# Designing an antibody against a DUF2218 protein

The target is a DUF2218 domain-containing protein from Hyphomicrobiales, possibly just one domain of it.

Target sequence: MPVSEARIQSEYAQRYVGQLCKHFQHKLPVEYRAGTPTATGHITFEFGSCDLVGEDEILTMRAVAETEDDLRRLEDVLARHLERFAFRDNPPIVWADAA

Starting antibody Fv, numbered sequentially along each chain: VH: EVQLQQSGAELVKPGASVKLSCTASGFTFTSNLMHWVKQRPEQGLEWIGRIDLDFGSTKYDPKFQGKATITADTSSNTAYLQLSSLTSEDTAVYYCARLLSMQYWGQGTTLTVSS VL: DIVLTQSQKFMSTSVGDRVSVTCKASQNIQVLLAWYQQKPGQSPKALIYSANIRYSGVPDRFTGSGSGTDFTLTISNVQSEDLAEYFCQQAYNYPYTFGGGTKLEIK

Here is the predicted structure of the unmutated complex.
């Protein structure tokens, strides 16, 4: 299955996990464990899923989908939503294929 | 204004231990990580490890395992670097730093190990 | 460990010139690379993080570029106060590592 990962430097890494999970939890299956030093999340979309980890000033988003087209769609959805929350530091979001 | 104030210079004998300190003040960031970095003229900058000032969890470069012990006093925003079994290889300037979106490094603590 | 190589250990330039300092990573680190300046007798000063984001207060003549394995710090309109050593640093995986440094001399 196609896999992509973005690692984002931000002092708000744990907060962003929570904000993304809270945004989606009313519409999609979401598993969210708040915390410092580590926050984790899992969001299940109809076309794929994403694991989120916020630890040590790094937010890691790992996207998995059945097809490359769905993977790119998932990357776009995640990035657009993170950009809305990330107004304080506006970190660059760069994806790399991992599988 | 964020400041990282480090303890003063140390002159110690081989085989001894030393404990260096770094106190953070005036900061409002959500990140609680404090990093320690060693600098020697010919070896450049070497990351030793980091501590979370609130939870005390640590990570080390494996080559400093057993040499360095990083601790913290969360009530005072102070991190400590303890170096044991000192040798001439430990003669260096030691910095505390916040290395991410922050510009702040401590002023450095010079450690001289001499017989 | 991720090795960062700064192939030029010394560079010489003149005021007003444009100079580029390179850093090559031993593996893909996406954009998780920072640049530091250290003037003689001073602590390191952070210039750039995430490959191309300047810290507040850093002059815009300092620019960062690159992703993956090849990174560049460019100093345009070099000033006499830019006499320093420049280090890259990766924040992709522990242990964090630094490049060996590039000493910039001003003629």
């Amino acid at each position: 299955m196609p896999v992509s990962e973005a690692r984002i430097q931000s002092e708000y890494a744990q907060r962003y996990v929570g904000q993304l999970c809270k945004h989606f939890q009313h519409k999609l299956p979401v598993e969210y464990r708040a915390g410092t030093p580590t926050a984790t999340g899992h969001i299940t979309f109809e076309f794929g899923s994403c694991d989120l980890v916020g630890e040590d000033e790094i937010l890691t988003m790992r996207a998995v989908a059945e097809t490359e087209d769905d993977l790119r769609r998932l990357e776009d959805v995640l990035a657009r939503h993170l950009e809305r929350f990330a107004f304080r530091d506006n970190p660059p979001i760069v994806w790399a294929d991992a599988a | 204004e964020v400041q990282l104030q480090q303890s003063g210079a140390e002159l110690v004998k081989p085989g001894a231990s030393v404990k260096l300190s770094c106190t953070a003040s005036g900061f409002t960031f959500t990140s609680n990580l404090m990093h320690w970095v060693k600098q020697r003229p010919e070896q450049g900058l070497e990351w030793i490890g980091r501590i979370d000032l609130d939870f005390g969890s640590t990570k080390y470069d494996p080559k400093f395992q057993g040499k360095a012990t990083i601790t913290a006093d969360t009530s005072s925003n102070t991190a400590y670097l303890q170096l044991s079994s000192l040798t001439s290889e430990d003669t260096a300037v030691y910095y505390c730093a916040r290395l991410l979106s922050m510009q702040y490094w401590g002023q450095g603590t010079t450690l001289t190990v001499s017989s | 460990d991720i090795v960062l190589t700064q192939s030029q250990k010394f560079m010489s330039t003149s005021v007003g010139d444009r100079v580029s300092v390179t850093c090559k990573a031993s593996q893909n680190i996406q954009v998780l690379l920072a640049w530091y300046q250290q003037k003689p007798g001073q602590s390191p000063k952070a210039l750039i993080y995430s490959a191309n984001i300047r810290y507040s207060g850093v002059p815009d003549r300092f620019t960062g570029s690159g992703s993956g394995t090849d990174f560049t710090l460019t100093i345009s309109n070099v000033q006499s106060e830019d006499l320093a050593e420049y280090f890259c640093q990766q924040a992709y995986n522990y242990p964090y590592t630094f490049g060996g440094g590039t000493k910039l001399e001003i003629k």

Every structure and binding outcome here is predicted by computation rather than measured.

## Loops facing target Gln9, Glu11 and Pro37

Q: Heavy-chain Ser31, in CDR-H1, hydrogen-bonds to target Glu57, while Leu99, in CDR-H3, has no steady contact. How does heavy-chain Ser31→Asn/Leu99→Arg compare in predicted affinity with the starting design, our first incumbent?

A: It falls far short. The variant has no reliable modelled pose, so contacts cannot tell us which change is responsible.

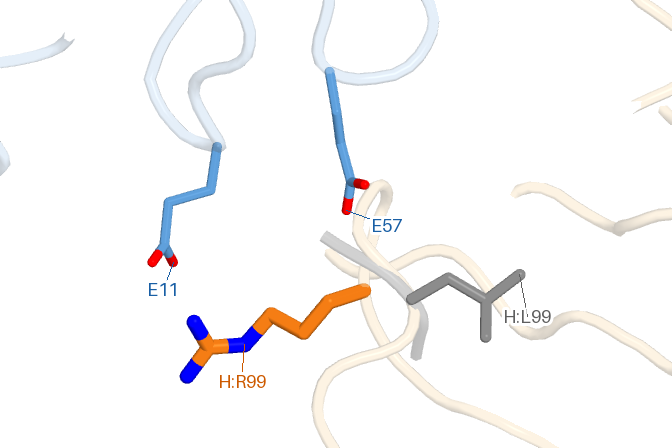
Heavy-chain Leu99→Arg is overlaid on the earlier pose near target Glu11 and Glu57, with the old side chain gray, the new one orange and target residues blue. Each close-up shows one of several predicted models, with close polar atoms joined by dashes; some don't hold up in repeat predictions, and the text doesn't count them.

Q: Heavy-chain Phe55, in CDR-H2, rests against target Thr36 and Pro37. Is the predicted effect of heavy-chain Phe55→Tyr/Leu99→Arg enhancing, neutral or detrimental?

A: Strongly detrimental, and the pose is again uncertain. Arg99 is common to both variants, so this background may have trouble accommodating its long, charged side chain.

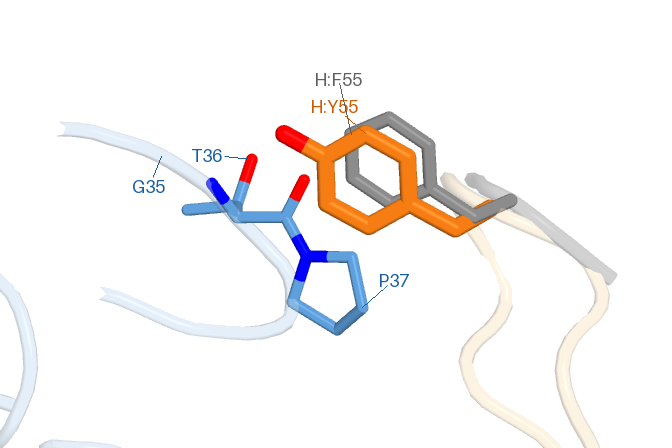
Heavy-chain Phe55→Tyr is overlaid on the earlier pose beside target Thr36 and Pro37.

Q: Light-chain Leu32, in CDR-L1, lies against target Arg7 and Gln9, and Tyr96, in CDR-L3, grazes target Asp56. Would light-chain Leu32→Gln/Tyr96→Trp hurt the predicted grip?

A: Yes, severely, leaving no trustworthy pose. Glutamine may be too polar to replace leucine's packing, or tryptophan too bulky; the pair cannot be separated.

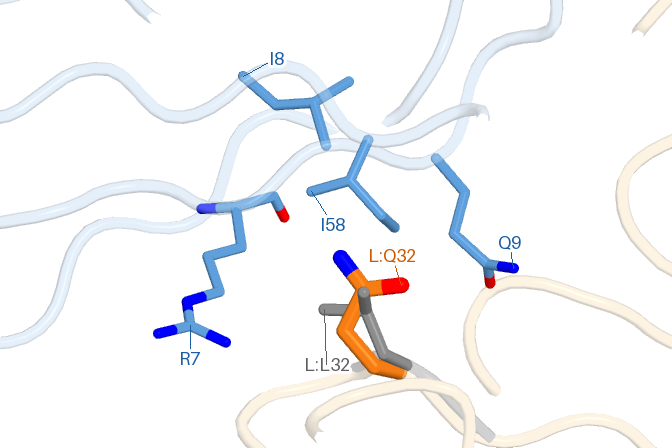
Light-chain Leu32→Gln is overlaid on the earlier pose near target Arg7, Gln9 and Ile58.

Q: Heavy-chain Ser31→Asn/Phe55→Tyr/Leu99→Arg alters the contacts with target Glu57, Thr36 and Pro37 together. How does it compare with the incumbent?

A: Predicted binding is far weaker, with no settled pose. Combining Asn31 and Tyr55 does not rescue Arg99 in this background.

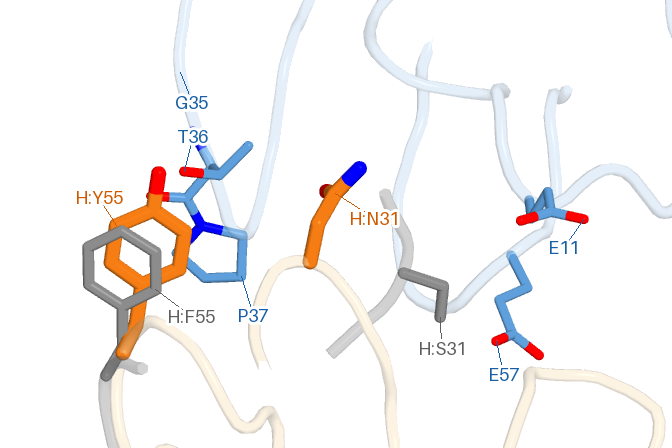
Heavy-chain Ser31→Asn/Phe55→Tyr is overlaid on the earlier pose near target Glu11, Thr36, Pro37 and Glu57.

Q: Heavy-chain Thr30 hydrogen-bonds to the backbone of target Glu11 and touches Tyr12. Light-chain framework residue Tyr49 brushes target Asp89. How would you classify heavy-chain Thr30→Met with light-chain Tyr49→Asn?

A: Neutral in the prediction, so the incumbent stays. Met30 bonds to Glu11 through its own backbone and still touches Tyr12. Asn49 hydrogen-bonds to target Gln9, and heavy-chain Leu99 now meets Glu11, all without a clear net gain.

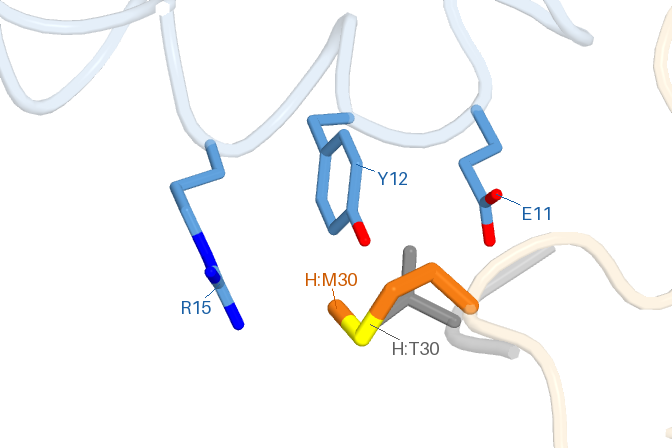
Heavy-chain Thr30→Met is shown with target Glu11, Tyr12 and Arg15.

## CDR-H3 and the acidic patch

Q: Heavy-chain Ser101 only skims target Glu11, while light-chain Tyr94 lies against target Asp56 and hydrogen-bonds to it. Would heavy-chain Ser101→Gly with light-chain Tyr94→Asp hurt the grip?

A: No, it is predicted to improve it, and this variant becomes the incumbent. The Gly101 backbone hydrogen-bonds to target Glu57. Asp94 makes no lasting contact, but heavy-chain Lys59 forms a salt bridge with Asp56 and heavy-chain Arg50 adds packing there. Glycine's flexibility may let CDR-H3 settle closer, though neither change is tested alone.

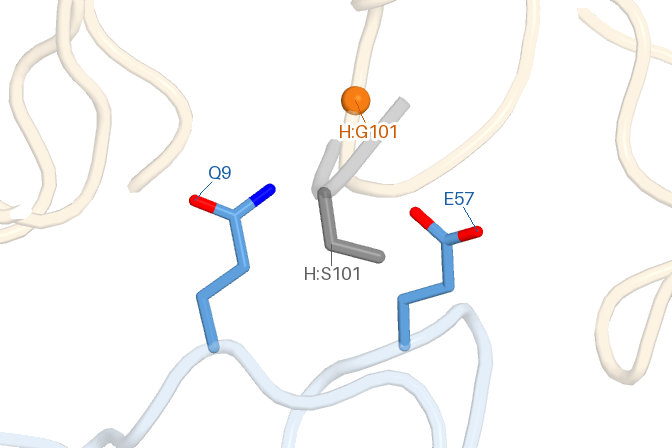
Heavy-chain Ser101→Gly is shown near target Gln9 and Glu57, with the old binder overlaid on the new pose.

Q: In this incumbent, heavy-chain Phe55 still meets target Thr36 and Pro37, and Leu99 grazes target Glu57. How does heavy-chain Phe55→Tyr/Leu99→Arg compare now?

A: It falls far short in predicted affinity and cannot be placed reliably. Gly101 and Asp94 are not enough to accommodate this pair.

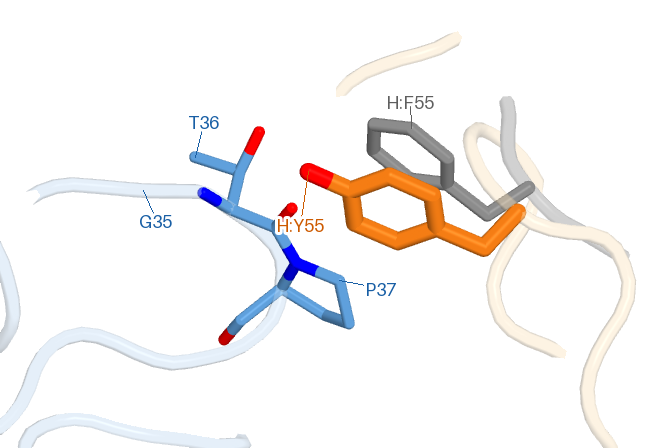
Heavy-chain Phe55→Tyr is overlaid on the incumbent's pose beside target Gly35, Thr36 and Pro37.

Q: Light-chain Asn52, in CDR-L2, makes only glancing contact with target Pro92, as heavy-chain Leu99 does with Glu57. Is heavy-chain Leu99→Arg with light-chain Asn52→Phe enhancing, neutral or detrimental?

A: Enhancing, by prediction, and both changes enter the incumbent. Arg99 forms a salt bridge with target Glu11, and Phe52 settles against Pro92, a natural partner for an aromatic ring. Arginine is therefore not unsuitable in itself. Perhaps Phe52 steadies a pose in which the salt bridge can form, although this variant also lacks the previous one's Tyr55.

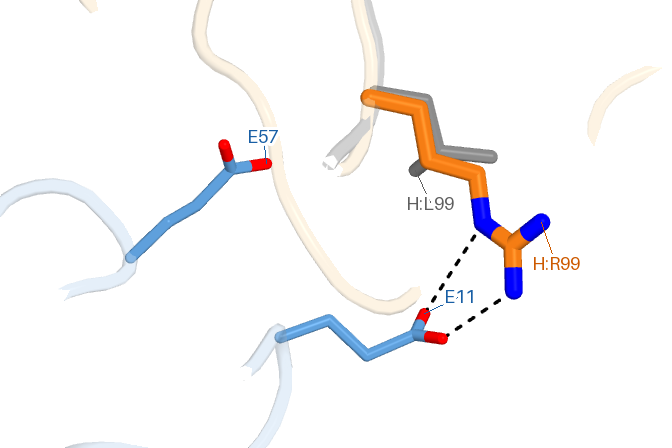
Heavy-chain Leu99→Arg is shown with target Glu11 and Glu57.

## The light-chain face and CDR-H1

Q: Light-chain Ser50 sits against target Pro92. Light-chain Tyr92 lies along target Arg7 and bonds to it through the backbone. Would light-chain Ser50→His/Tyr92→Ala hurt the grip?

A: Yes, predicted binding weakens sharply, and no dependable pose emerges. Histidine may crowd the space beside Pro92, while alanine removes a ring that covered Arg7. Either could matter.

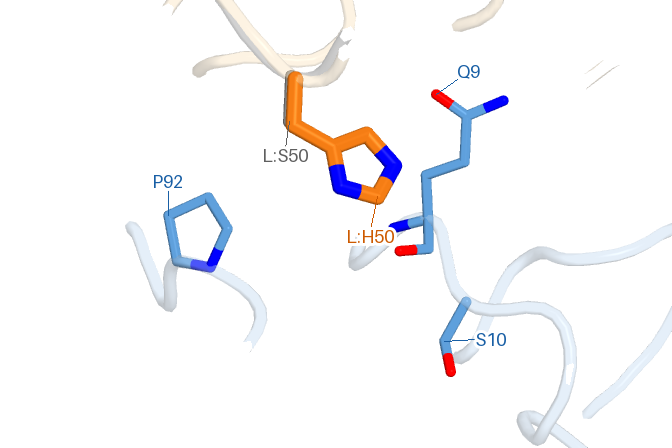
Light-chain Ser50→His is overlaid on the earlier pose near target Gln9, Ser10 and Pro92.

Q: Heavy-chain Thr30 hydrogen-bonds to target Glu11, and light-chain Ala91 just reaches target Gln9 and Ile58. How does heavy-chain Thr30→Asn with light-chain Ala91→Phe compare with the incumbent?

A: It falls short in predicted affinity. Asn30 touches Glu11 and Tyr12 without the hydrogen bond, and Phe91 gains no firmer contact despite its size. The salt bridge from heavy-chain Lys59 to target Asp56 also disappears. The lost polar contacts plausibly explain the drop.

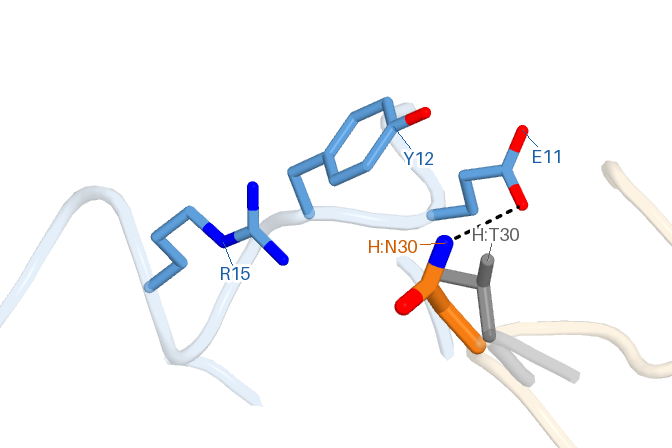
Heavy-chain Thr30→Asn is shown with target Glu11, Tyr12 and Arg15.

Q: Light-chain Ser50 and Phe52 both contact target Pro92. How would you classify light-chain Ser50→Leu/Phe52→Pro?

A: The predicted effect is strongly detrimental. Leu50 touches Pro92 and target Gln9, but Pro52 has no stable contact. Losing the aromatic ring, constraining CDR-L2 with proline and enlarging position 50 could each contribute.

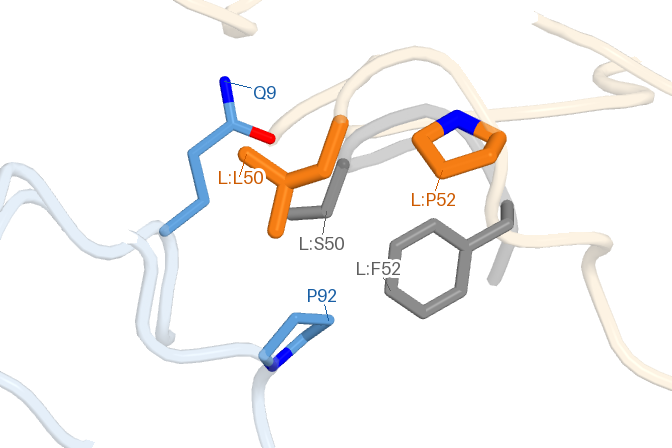
Light-chain Ser50→Leu/Phe52→Pro is shown with target Gln9 and Pro92.

Q: Heavy-chain Ser31 bonds to target Glu57, heavy-chain Phe55 covers target Thr36 and Pro37, and light-chain Asp94 holds no steady contact. Would heavy-chain Ser31→Asn/Phe55→Tyr with light-chain Asp94→Tyr hurt the grip?

A: No, predicted binding improves, making this the incumbent. Asn31 hydrogen-bonds to target Gln14 and the Glu11 backbone while still touching Glu57. Tyr55 keeps the ring's packing and adds a hydrogen bond to Thr36. Tyr94 regains its bond to target Asp56, and light-chain Tyr49 meets target Gln9.

These gains seem to outweigh losing the heavy-chain Lys59 salt bridge and some packing by heavy-chain Leu33 and Arg50. Asn31, Tyr55 and Arg99 fared badly together in the starting design, which differs only in lacking heavy-chain Gly101 and light-chain Phe52. One or both apparently make the trio workable.

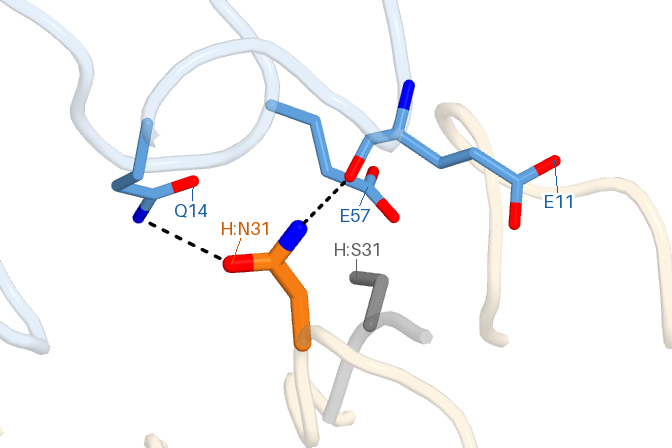
Heavy-chain Ser31→Asn is shown with target Glu11, Gln14 and Glu57.

## Around target Arg7, Asp56 and Pro92

Q: Light-chain Tyr92 flanks target Arg7, and Tyr94 bonds to target Asp56. How does light-chain Tyr92→Trp/Tyr94→Ser compare with the incumbent?

A: It is predicted to bind less well. Trp92 preserves the Arg7 contacts, but Ser94 loses Asp56, and heavy-chain Asn31 loses its bond to target Gln14. The heavy-chain Lys59 salt bridge returns, as it did with Asp94, but apparently does not compensate here.

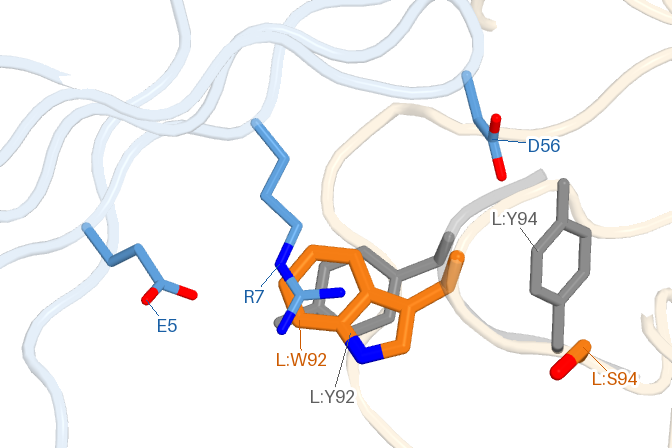
Light-chain Tyr92→Trp/Tyr94→Ser is shown with target Glu5, Arg7 and Asp56.

Q: Heavy-chain Asp52 brushes target Pro37, and light-chain Phe52 rests on target Pro92. Is heavy-chain Asp52→Thr with light-chain Phe52→Met enhancing, neutral or detrimental?

A: Neutral in the prediction, so the incumbent stays. Neither new residue keeps a steady contact, and heavy-chain Asn31 loses its bond to the target Glu11 backbone. The contacts do not explain why the outcome holds, but Phe52's ring seems dispensable at this stage.

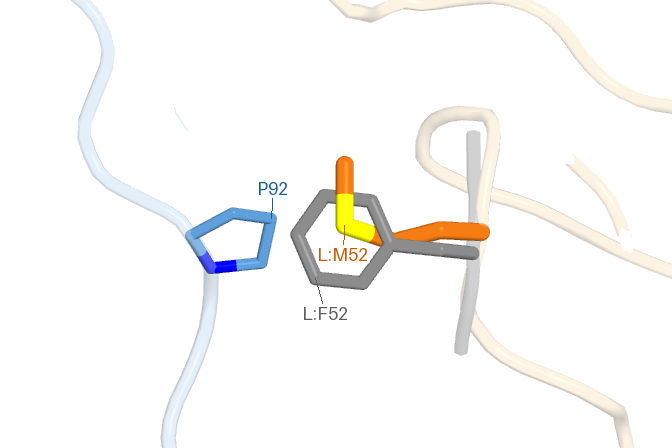
Light-chain Phe52→Met is shown beside target Pro92.

Q: Heavy-chain Arg50 forms a salt bridge with target Asp56. Heavy-chain Leu100 lies against target Ser10 and Glu11, its backbone bonding to Glu57, and light-chain Ser50 touches target Pro92. Would heavy-chain Arg50→Phe/Leu100→Pro with light-chain Ser50→Tyr hurt the grip?

A: Yes, greatly, by prediction, and the pose becomes uncertain. Phenylalanine cannot form the salt bridge, proline has no backbone NH to donate, and tyrosine may crowd Pro92. None can be blamed individually.

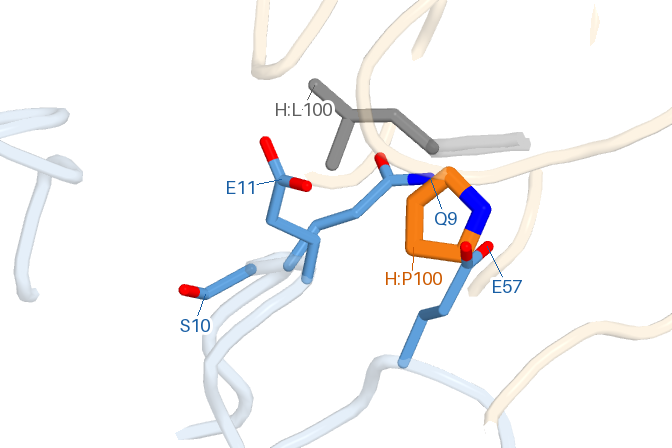
Heavy-chain Leu100→Pro is overlaid on the earlier pose near target Ser10, Glu11 and Glu57.

Q: Light-chain Gln30 hydrogen-bonds to the backbone of target Glu5 and Arg7 and touches Val94 and Ala96. Light-chain Ile53 meets target Pro92. How does light-chain Gln30→Met/Ile53→Phe compare with the incumbent?

A: Its predicted affinity is lower. Met30 touches target Ala6, Arg7 and Ala96 without hydrogen-bonding, and Phe53 spreads across target Asn90, Pro91 and Pro92. Heavy-chain Leu100 loses target Glu11, and light-chain Tyr49 loses Gln9. The wider nonpolar contact probably cannot repay the loss of glutamine's bonds to the strand.

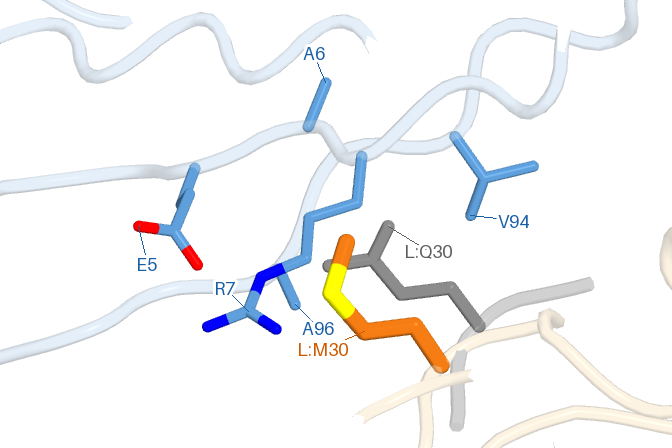
Light-chain Gln30→Met is shown with target Glu5, Ala6, Arg7, Val94 and Ala96.

## The whole interface

The best design carries heavy-chain Ser31→Asn/Phe55→Tyr/Leu99→Arg/Ser101→Gly and light-chain Asn52→Phe, with light-chain Tyr94 restored. It is predicted to bind far better than the start, with a confidently modelled interface.

Final sequences: VH: EVQLQQSGAELVKPGASVKLSCTASGFTFTNNLMHWVKQRPEQGLEWIGRIDLDYGSTKYDPKFQGKATITADTSSNTAYLQLSSLTSEDTAVYYCARRLGMQYWGQGTTLTVSS VL: DIVLTQSQKFMSTSVGDRVSVTCKASQNIQVLLAWYQQKPGQSPKALIYSAFIRYSGVPDRFTGSGSGTDFTLTISNVQSEDLAEYFCQQAYNYPYTFGGGTKLEIK

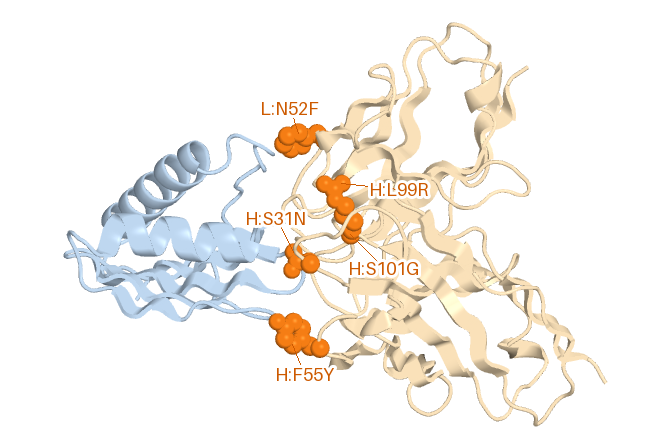
The final complex shows the target in pale blue, the binder in pale orange and side chains that differ from the start as orange spheres.

At the target's acidic loops, the predictions favor positive charges and hydrogen-bond donors: heavy-chain Arg50 and light-chain Tyr94 for Asp56, heavy-chain Arg99 and Asn31 for Glu11, and the backbone of heavy-chain Leu100 and Gly101 for Glu57. Target Thr36 and Pro37 suit a hydroxyl-bearing ring at heavy-chain 55.

Along the target strand from Glu5 to Gln9, they favor amides at light-chain Gln30 and Asn93, nonpolar packing from light-chain Leu32 and an aromatic at light-chain 92. Target Pro92 suits a small residue at light-chain 50 beside nonpolar ones at 52 and 53.

The predictions argue against enlarging light-chain Ser50, putting proline at light-chain 52 or heavy-chain 100, and trading hydrogen bonds for bulk, though each was tested only alongside other changes. They favor heavy-chain Arg99 only in designs that also carry heavy-chain Gly101 and a nonpolar residue at light-chain 52, so judge each change together with its background.